# Antibody variants against a DUF4911 domain-containing protein

Target, a DUF4911 domain-containing protein from Desulfuromonadia: MIEQGEITRYFQLERRDLVYLKFIVEAYEGLATLSTADRERGIVVISYHRHFAEDLDALLTALGTEIALQEVTGMENLLHA

Starting antibody Fv, numbered sequentially along each chain: VH: QVQLQESGPGLVKPSETLSLTCTVSGFIIENHFWHWVRQAPGKGLEWLGVILFGGVTFYNTPFTSRLTISVDTSKNQFSLKLSSVTAADTAVYYCARLSSRALLHWGQGTLVTVSS VL: EIVLTQSPDFQSVTPKEKVTITCRASQSVLSYLHWYQQKPDQSPKLLIKHASTLLSGIPSRFSGSGSGTDFTLTINSLEAEDAATYYCQQSLPPPSTFGQGTKLEIK

Every structure and outcome here is predicted, and none comes from measurement.

## VH Arg101→Leu and VL Pro93→Leu

Pairing VH Arg101→Leu in CDR-H3 with VL Pro93→Leu in CDR-L3 is predicted to impair binding relative to the starting design, which remains the running best. One loop loses a positive charge and the other a backbone constraint. Neither design is placed confidently on the target, so contacts cannot explain the result.

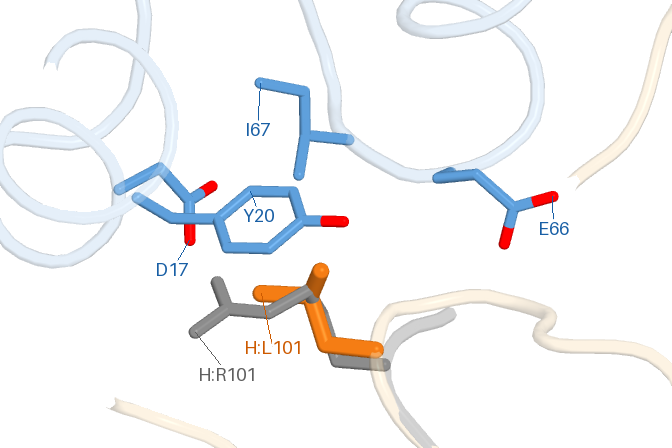
VH Arg101→Leu is shown with target Asp17, Tyr20, Glu66 and Ile67, with the old side chain gray, the new one orange and target residues blue. Here and below, any dashes link polar atoms that lie close in one sampled model; a bond that most other predictions lack is treated as absent in the text.

## VH Arg101→Leu

With VH Arg101→Leu alone, the antibody is less likely to bind, by the model. There is no dependable pose, but this isolated mutation suggests that arginine offers something leucine lacks, perhaps its reach or its charged, hydrogen-bonding tip. Arginine stays.

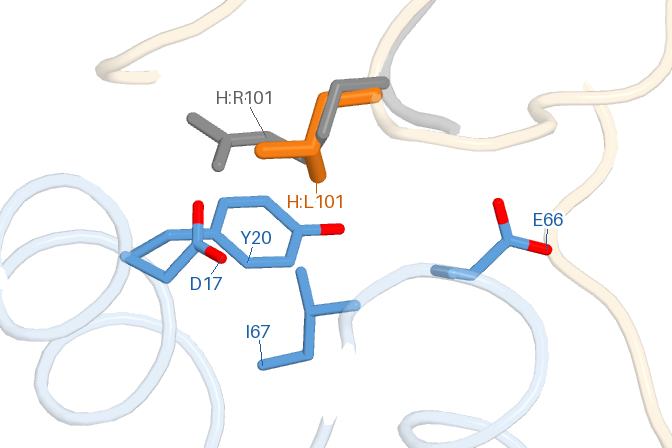
VH Arg101→Leu appears with target Asp17, Tyr20, Glu66 and Ile67.

## VH Phe53→Arg and VL Pro94→Trp

VH Phe53→Arg in CDR-H2 and VL Pro94→Trp in CDR-L3 are together predicted to impair binding. An aromatic ring gives way to a charge, and a compact proline to the largest side chain. With the pose uncertain, neither can be singled out, and both are dropped.

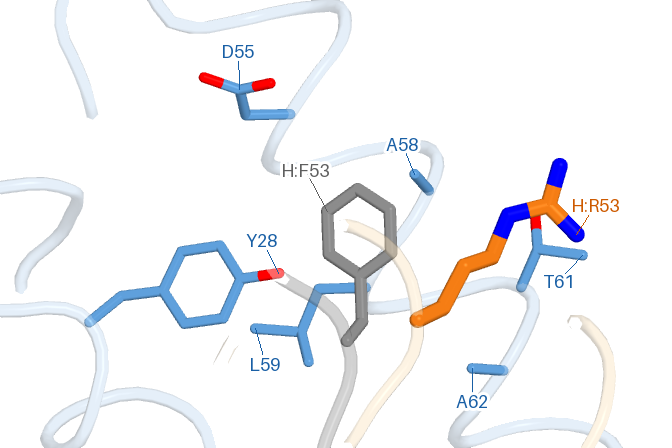
VH Phe53→Arg is drawn with target residues including Tyr28, Asp55 and Leu59.

## VH Val56→Ile and VH Leu98→His

The candidate carrying VH Val56→Ile in CDR-H2 and VH Leu98→His in CDR-H3 is less likely to bind, by the model. Isoleucine adds a carbon, while histidine puts a polar ring where a hydrocarbon was. No reliable contacts show which matters, and the running best is unchanged.

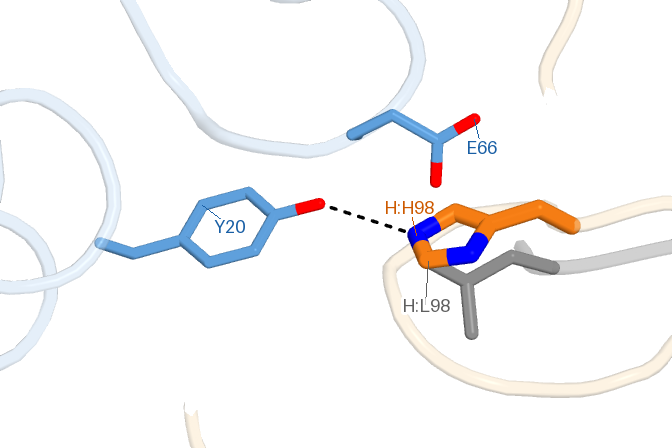
VH Leu98→His is shown with target Tyr20 and Glu66.

## VH Val56→Gly and VH Phe58→Gly

Two CDR-H2 mutations, VH Val56→Gly and VH Phe58→Gly, are jointly predicted to impair binding and are set aside. Glycines here remove hydrophobic surface and free the backbone. Either effect could be costly, though that is an inference without a trustworthy pose behind it.

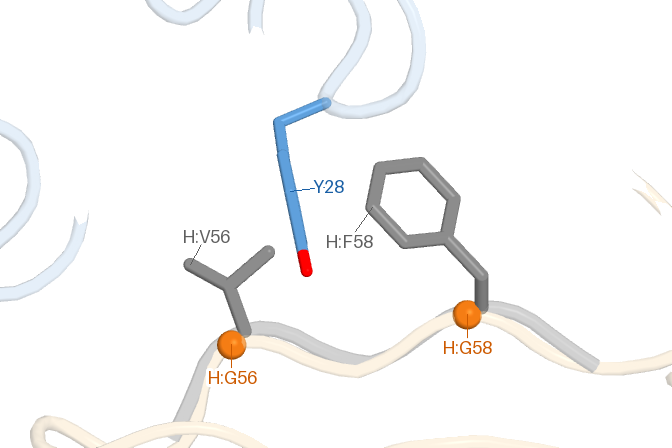
VH Val56→Gly and VH Phe58→Gly appear with target Tyr28, with the old binder laid onto the new pose.

## VL Tyr32→Glu and VL Pro94→Met

Combining VL Tyr32→Glu in CDR-L1 with VL Pro94→Met in CDR-L3 makes binding less likely, by the model. The pair trades an aromatic ring for a negative charge and a rigid residue for a flexible one. The interface remains unresolved, and neither mutation is kept.

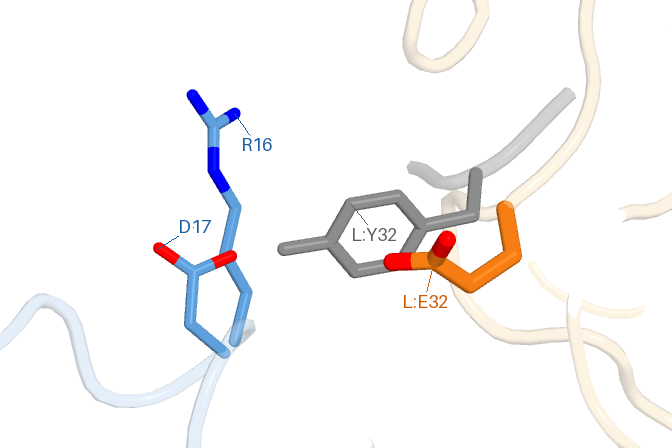
VL Tyr32→Glu is drawn with target Arg16 and Asp17.

## VH Arg97→His and VH Arg101→Lys

Within CDR-H3, VH Arg97→His plus VH Arg101→Lys is predicted to impair binding. Histidine is shorter and mostly neutral, while lysine keeps the charge but loses arginine's flat guanidinium group. The uncertain pose cannot separate these effects, and both arginines remain.

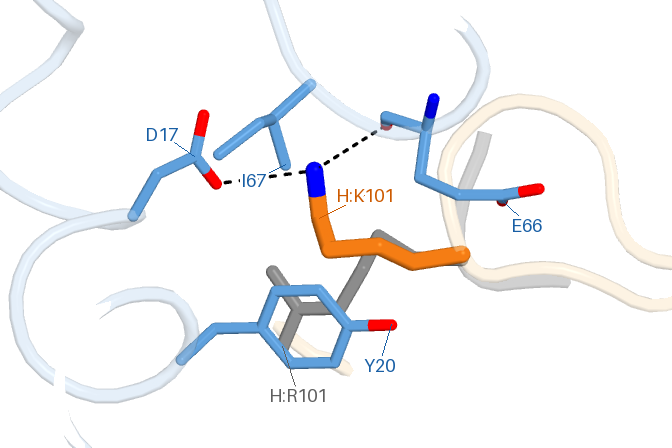
VH Arg101→Lys is shown with target Asp17, Tyr20, Glu66 and Ile67.

## VH Gly54→Met and VL Leu30→Gln

VH Gly54→Met in CDR-H2 and VL Leu30→Gln in CDR-L1 leave the antibody less likely to bind, by the model. Replacing glycine can strain a turn, and glutamine makes a hydrophobic position polar, but there are no dependable contacts to support either explanation. The pair is discarded.

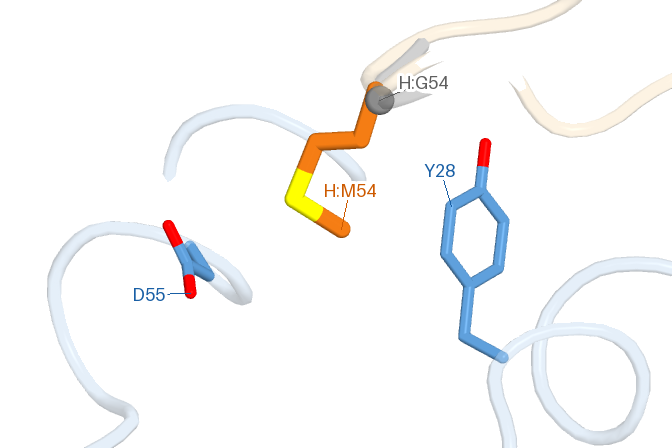
VH Gly54→Met appears with target Tyr28 and Asp55.

## VH Val56→Leu and VL Pro93→Trp

Introducing VH Val56→Leu in CDR-H2 alongside VL Pro93→Trp in CDR-L3 is predicted to impair binding. Both add hydrophobic bulk, which generally helps only where there is room for it. The placement is too doubtful to judge that fit, and the running best stands.

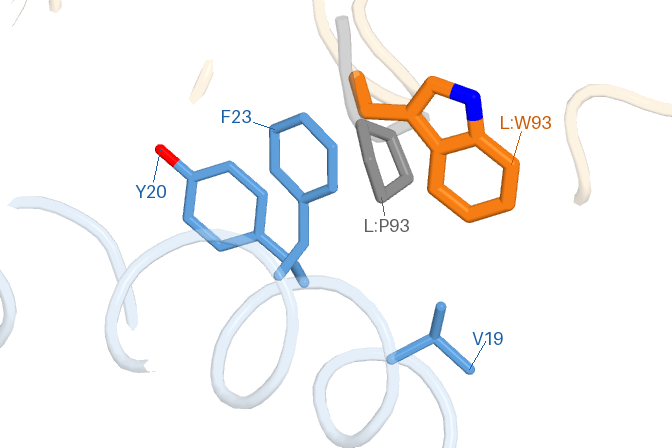
VL Pro93→Trp is drawn with target Val19, Tyr20 and Phe23.

## VH Phe33→Val and VL Tyr32→Phe

With VH Phe33→Val in CDR-H1 and VL Tyr32→Phe in CDR-L1, the candidate is less likely to bind, by the model. The first removes a ring and the second a hydroxyl. Lost packing or hydrogen bonding is plausible, but no firm pose confirms it. Neither is carried forward.

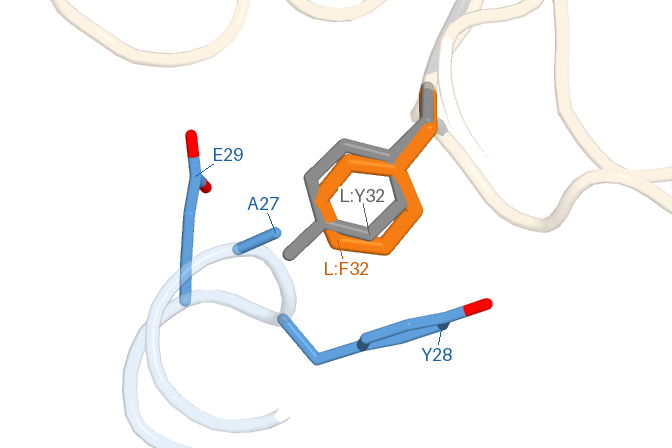
VL Tyr32→Phe is shown with target Ala27, Tyr28 and Glu29, with the old binder superimposed on the new pose.

## VH Arg101→Phe and VL Ser31→Arg

The combination of VH Arg101→Phe and VL Ser31→Arg is predicted to impair binding and is dropped. It removes a positive charge from CDR-H3 and adds one to CDR-L1. Contacts remain uncertain, but preserving net charge appears to be insufficient.

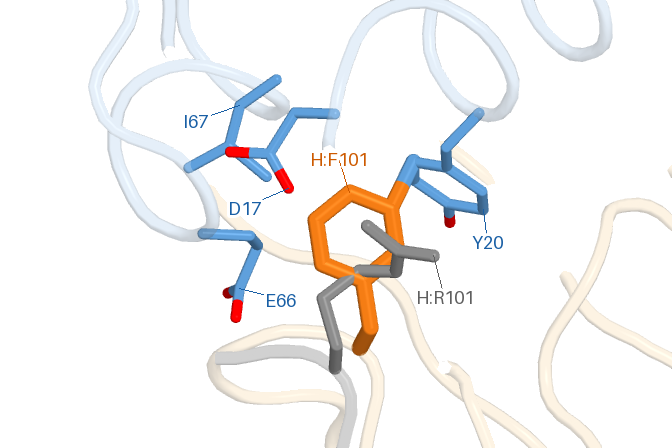
VH Arg101→Phe appears with target Asp17, Tyr20, Glu66 and Ile67.

## VH Phe58→Leu and VH Arg101→His

VH Phe58→Leu in CDR-H2 with VH Arg101→His in CDR-H3 makes binding less likely, by the model. Both side chains get shorter, one losing its aromatic ring and the other most of its charge. No reliable pose reveals the cause, and the starting design is still the running best.

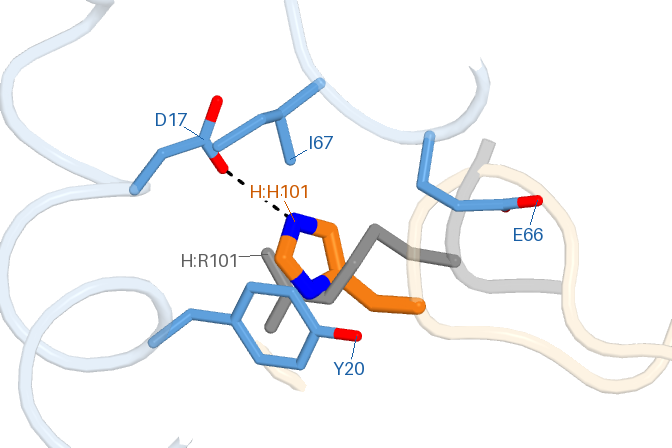
VH Arg101→His is drawn with target Asp17, Tyr20, Glu66 and Ile67.

## VH Glu30→Arg and VH Phe53→Pro

Pairing VH Glu30→Arg in CDR-H1 with VH Phe53→Pro in CDR-H2 is predicted to improve binding greatly, and this candidate becomes the running best.

The old residues had no dependable contacts, whereas the antibody now has a defined placement. VH Pro53 rests against target Ala58, Leu59 and Ala62, and its backbone hydrogen-bonds to target Tyr28. VH Arg30 only grazes target Ala58.

Proline's compact ring may fit this helical surface while steadying the loop. The charge reversal could also suit a helix carrying target Glu54 and Asp55. Because the mutations arrive together, neither can take sole credit.

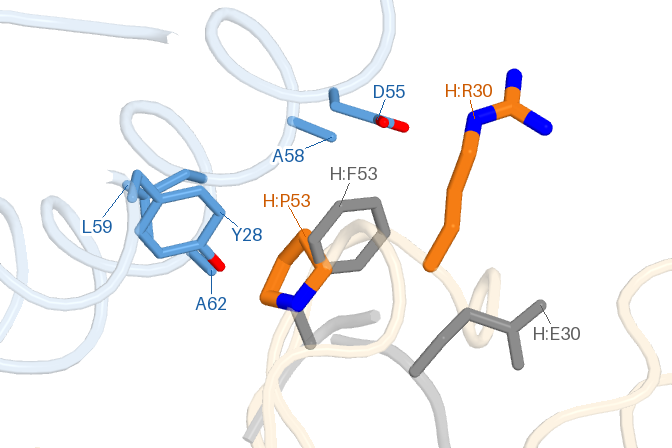
VH Phe53→Pro and VH Glu30→Arg are shown with target Tyr28, Asp55, Ala58, Leu59 and Ala62.

## VL Pro93→Leu

Adding VL Pro93→Leu in CDR-L3 makes the antibody more likely to bind, by the model, and the mutation joins the running best.

Proline already touches target Tyr20 and Phe23. Leucine keeps both contacts and also reaches target Val19, while VH Phe58 gains packing against target Ile24. The longer side chain probably covers this hydrophobic helix face more fully.

The same mutation was in the first candidate, but alongside VH Arg101→Leu, which is unfavorable alone. Tryptophan at VL position 93 was also tried only in a pair on the starting design, so it sets no clear size limit.

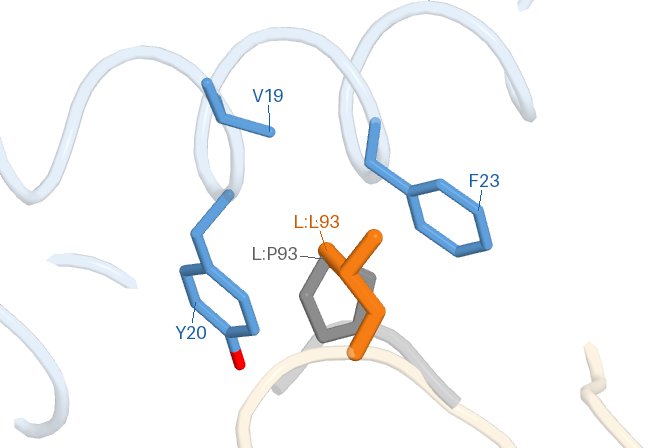
VL Pro93→Leu appears with target Val19, Tyr20 and Phe23.

## VH Asn31→Tyr and VH Leu98→Ser

VH Asn31→Tyr in CDR-H1 and VH Leu98→Ser in CDR-H3 are together predicted to improve binding, and both are kept.

Where asparagine touches target Thr61, tyrosine spans target Ala58 and Thr61. Leucine lies against target Glu66, whereas serine hydrogen-bonds to it. Elsewhere, VL Tyr32 gains packing against target Arg16, and VH Ser100 loses a backbone hydrogen bond to target Glu66.

A broader ring on the helix and a polar partner for the carboxylate may outweigh that loss, although neither mutation is tested alone.

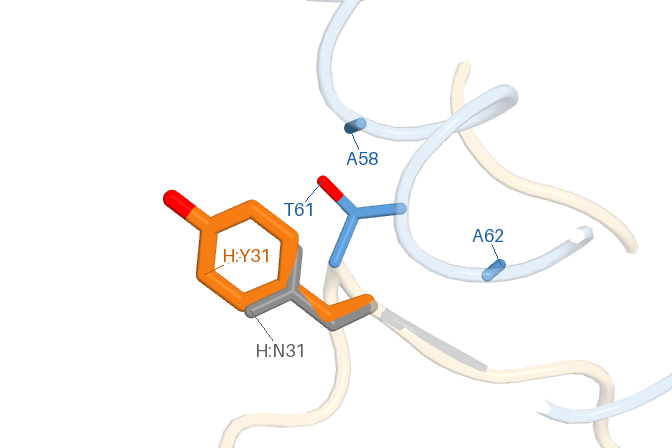
VH Asn31→Tyr is drawn with target Ala58, Thr61 and Ala62.

## The combined mutations

The overall best design carries VH Glu30→Arg, VH Asn31→Tyr, VH Phe53→Pro, VH Leu98→Ser and VL Pro93→Leu. By the model, it is far more likely to bind than the starting design, and its interface is predicted with confidence.

Its sequence: VH: QVQLQESGPGLVKPSETLSLTCTVSGFIIRYHFWHWVRQAPGKGLEWLGVILPGGVTFYNTPFTSRLTISVDTSKNQFSLKLSSVTAADTAVYYCARSSSRALLHWGQGTLVTVSS VL: EIVLTQSPDFQSVTPKEKVTITCRASQSVLSYLHWYQQKPDQSPKLLIKHASTLLSGIPSRFSGSGSGTDFTLTINSLEAEDAATYYCQQSLLPPSTFGQGTKLEIK

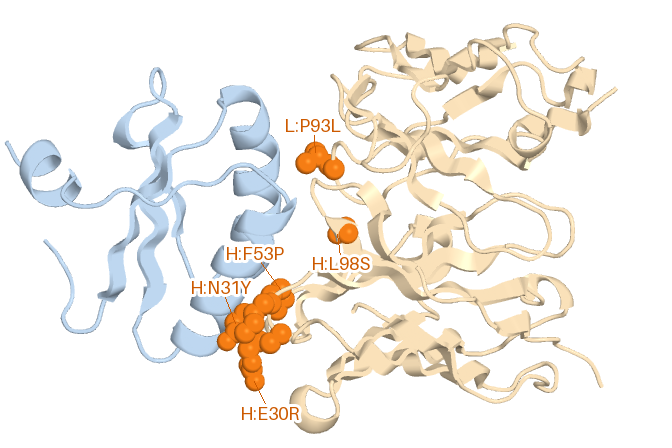
The whole complex shows the target in pale blue and the binder in pale orange, with side chains that differ from the start as orange spheres.

## What this target wants from a binder

The predictions favor hydrophobic coverage of two helical stretches. On one, VL Leu93 covers target Val19, Tyr20 and Phe23, with VL Pro94 also meeting Phe23. The ring of VH Phe58 spans target Phe23, Ile24 and Ala27, and aliphatic VH Leu52 and Val56 meet target Tyr28. On the other, compact VH Pro53 and aromatic VH Tyr31 and Phe33 share the surface from target Ala58 to Glu66.

Around this packing, they favor complementary polar groups. VH Arg101 forms a salt bridge with target Asp17, as VH Arg30 does with target Glu54 in the final model. The small, polar VH Ser98 hydrogen-bonds to target Glu66, and VL Tyr32 to target Arg16 and Asp17. VH Ser100 pairs backbone to backbone with target Thr65.

The clearest thing to avoid is leucine at VH position 101, and every paired replacement of that arginine also fares worse. Candidates that strip the rings from VH Phe33, VH Phe58 or VL Tyr32, or replace VL Pro94, are disfavored too, though that evidence comes only from paired mutations with uncertain poses.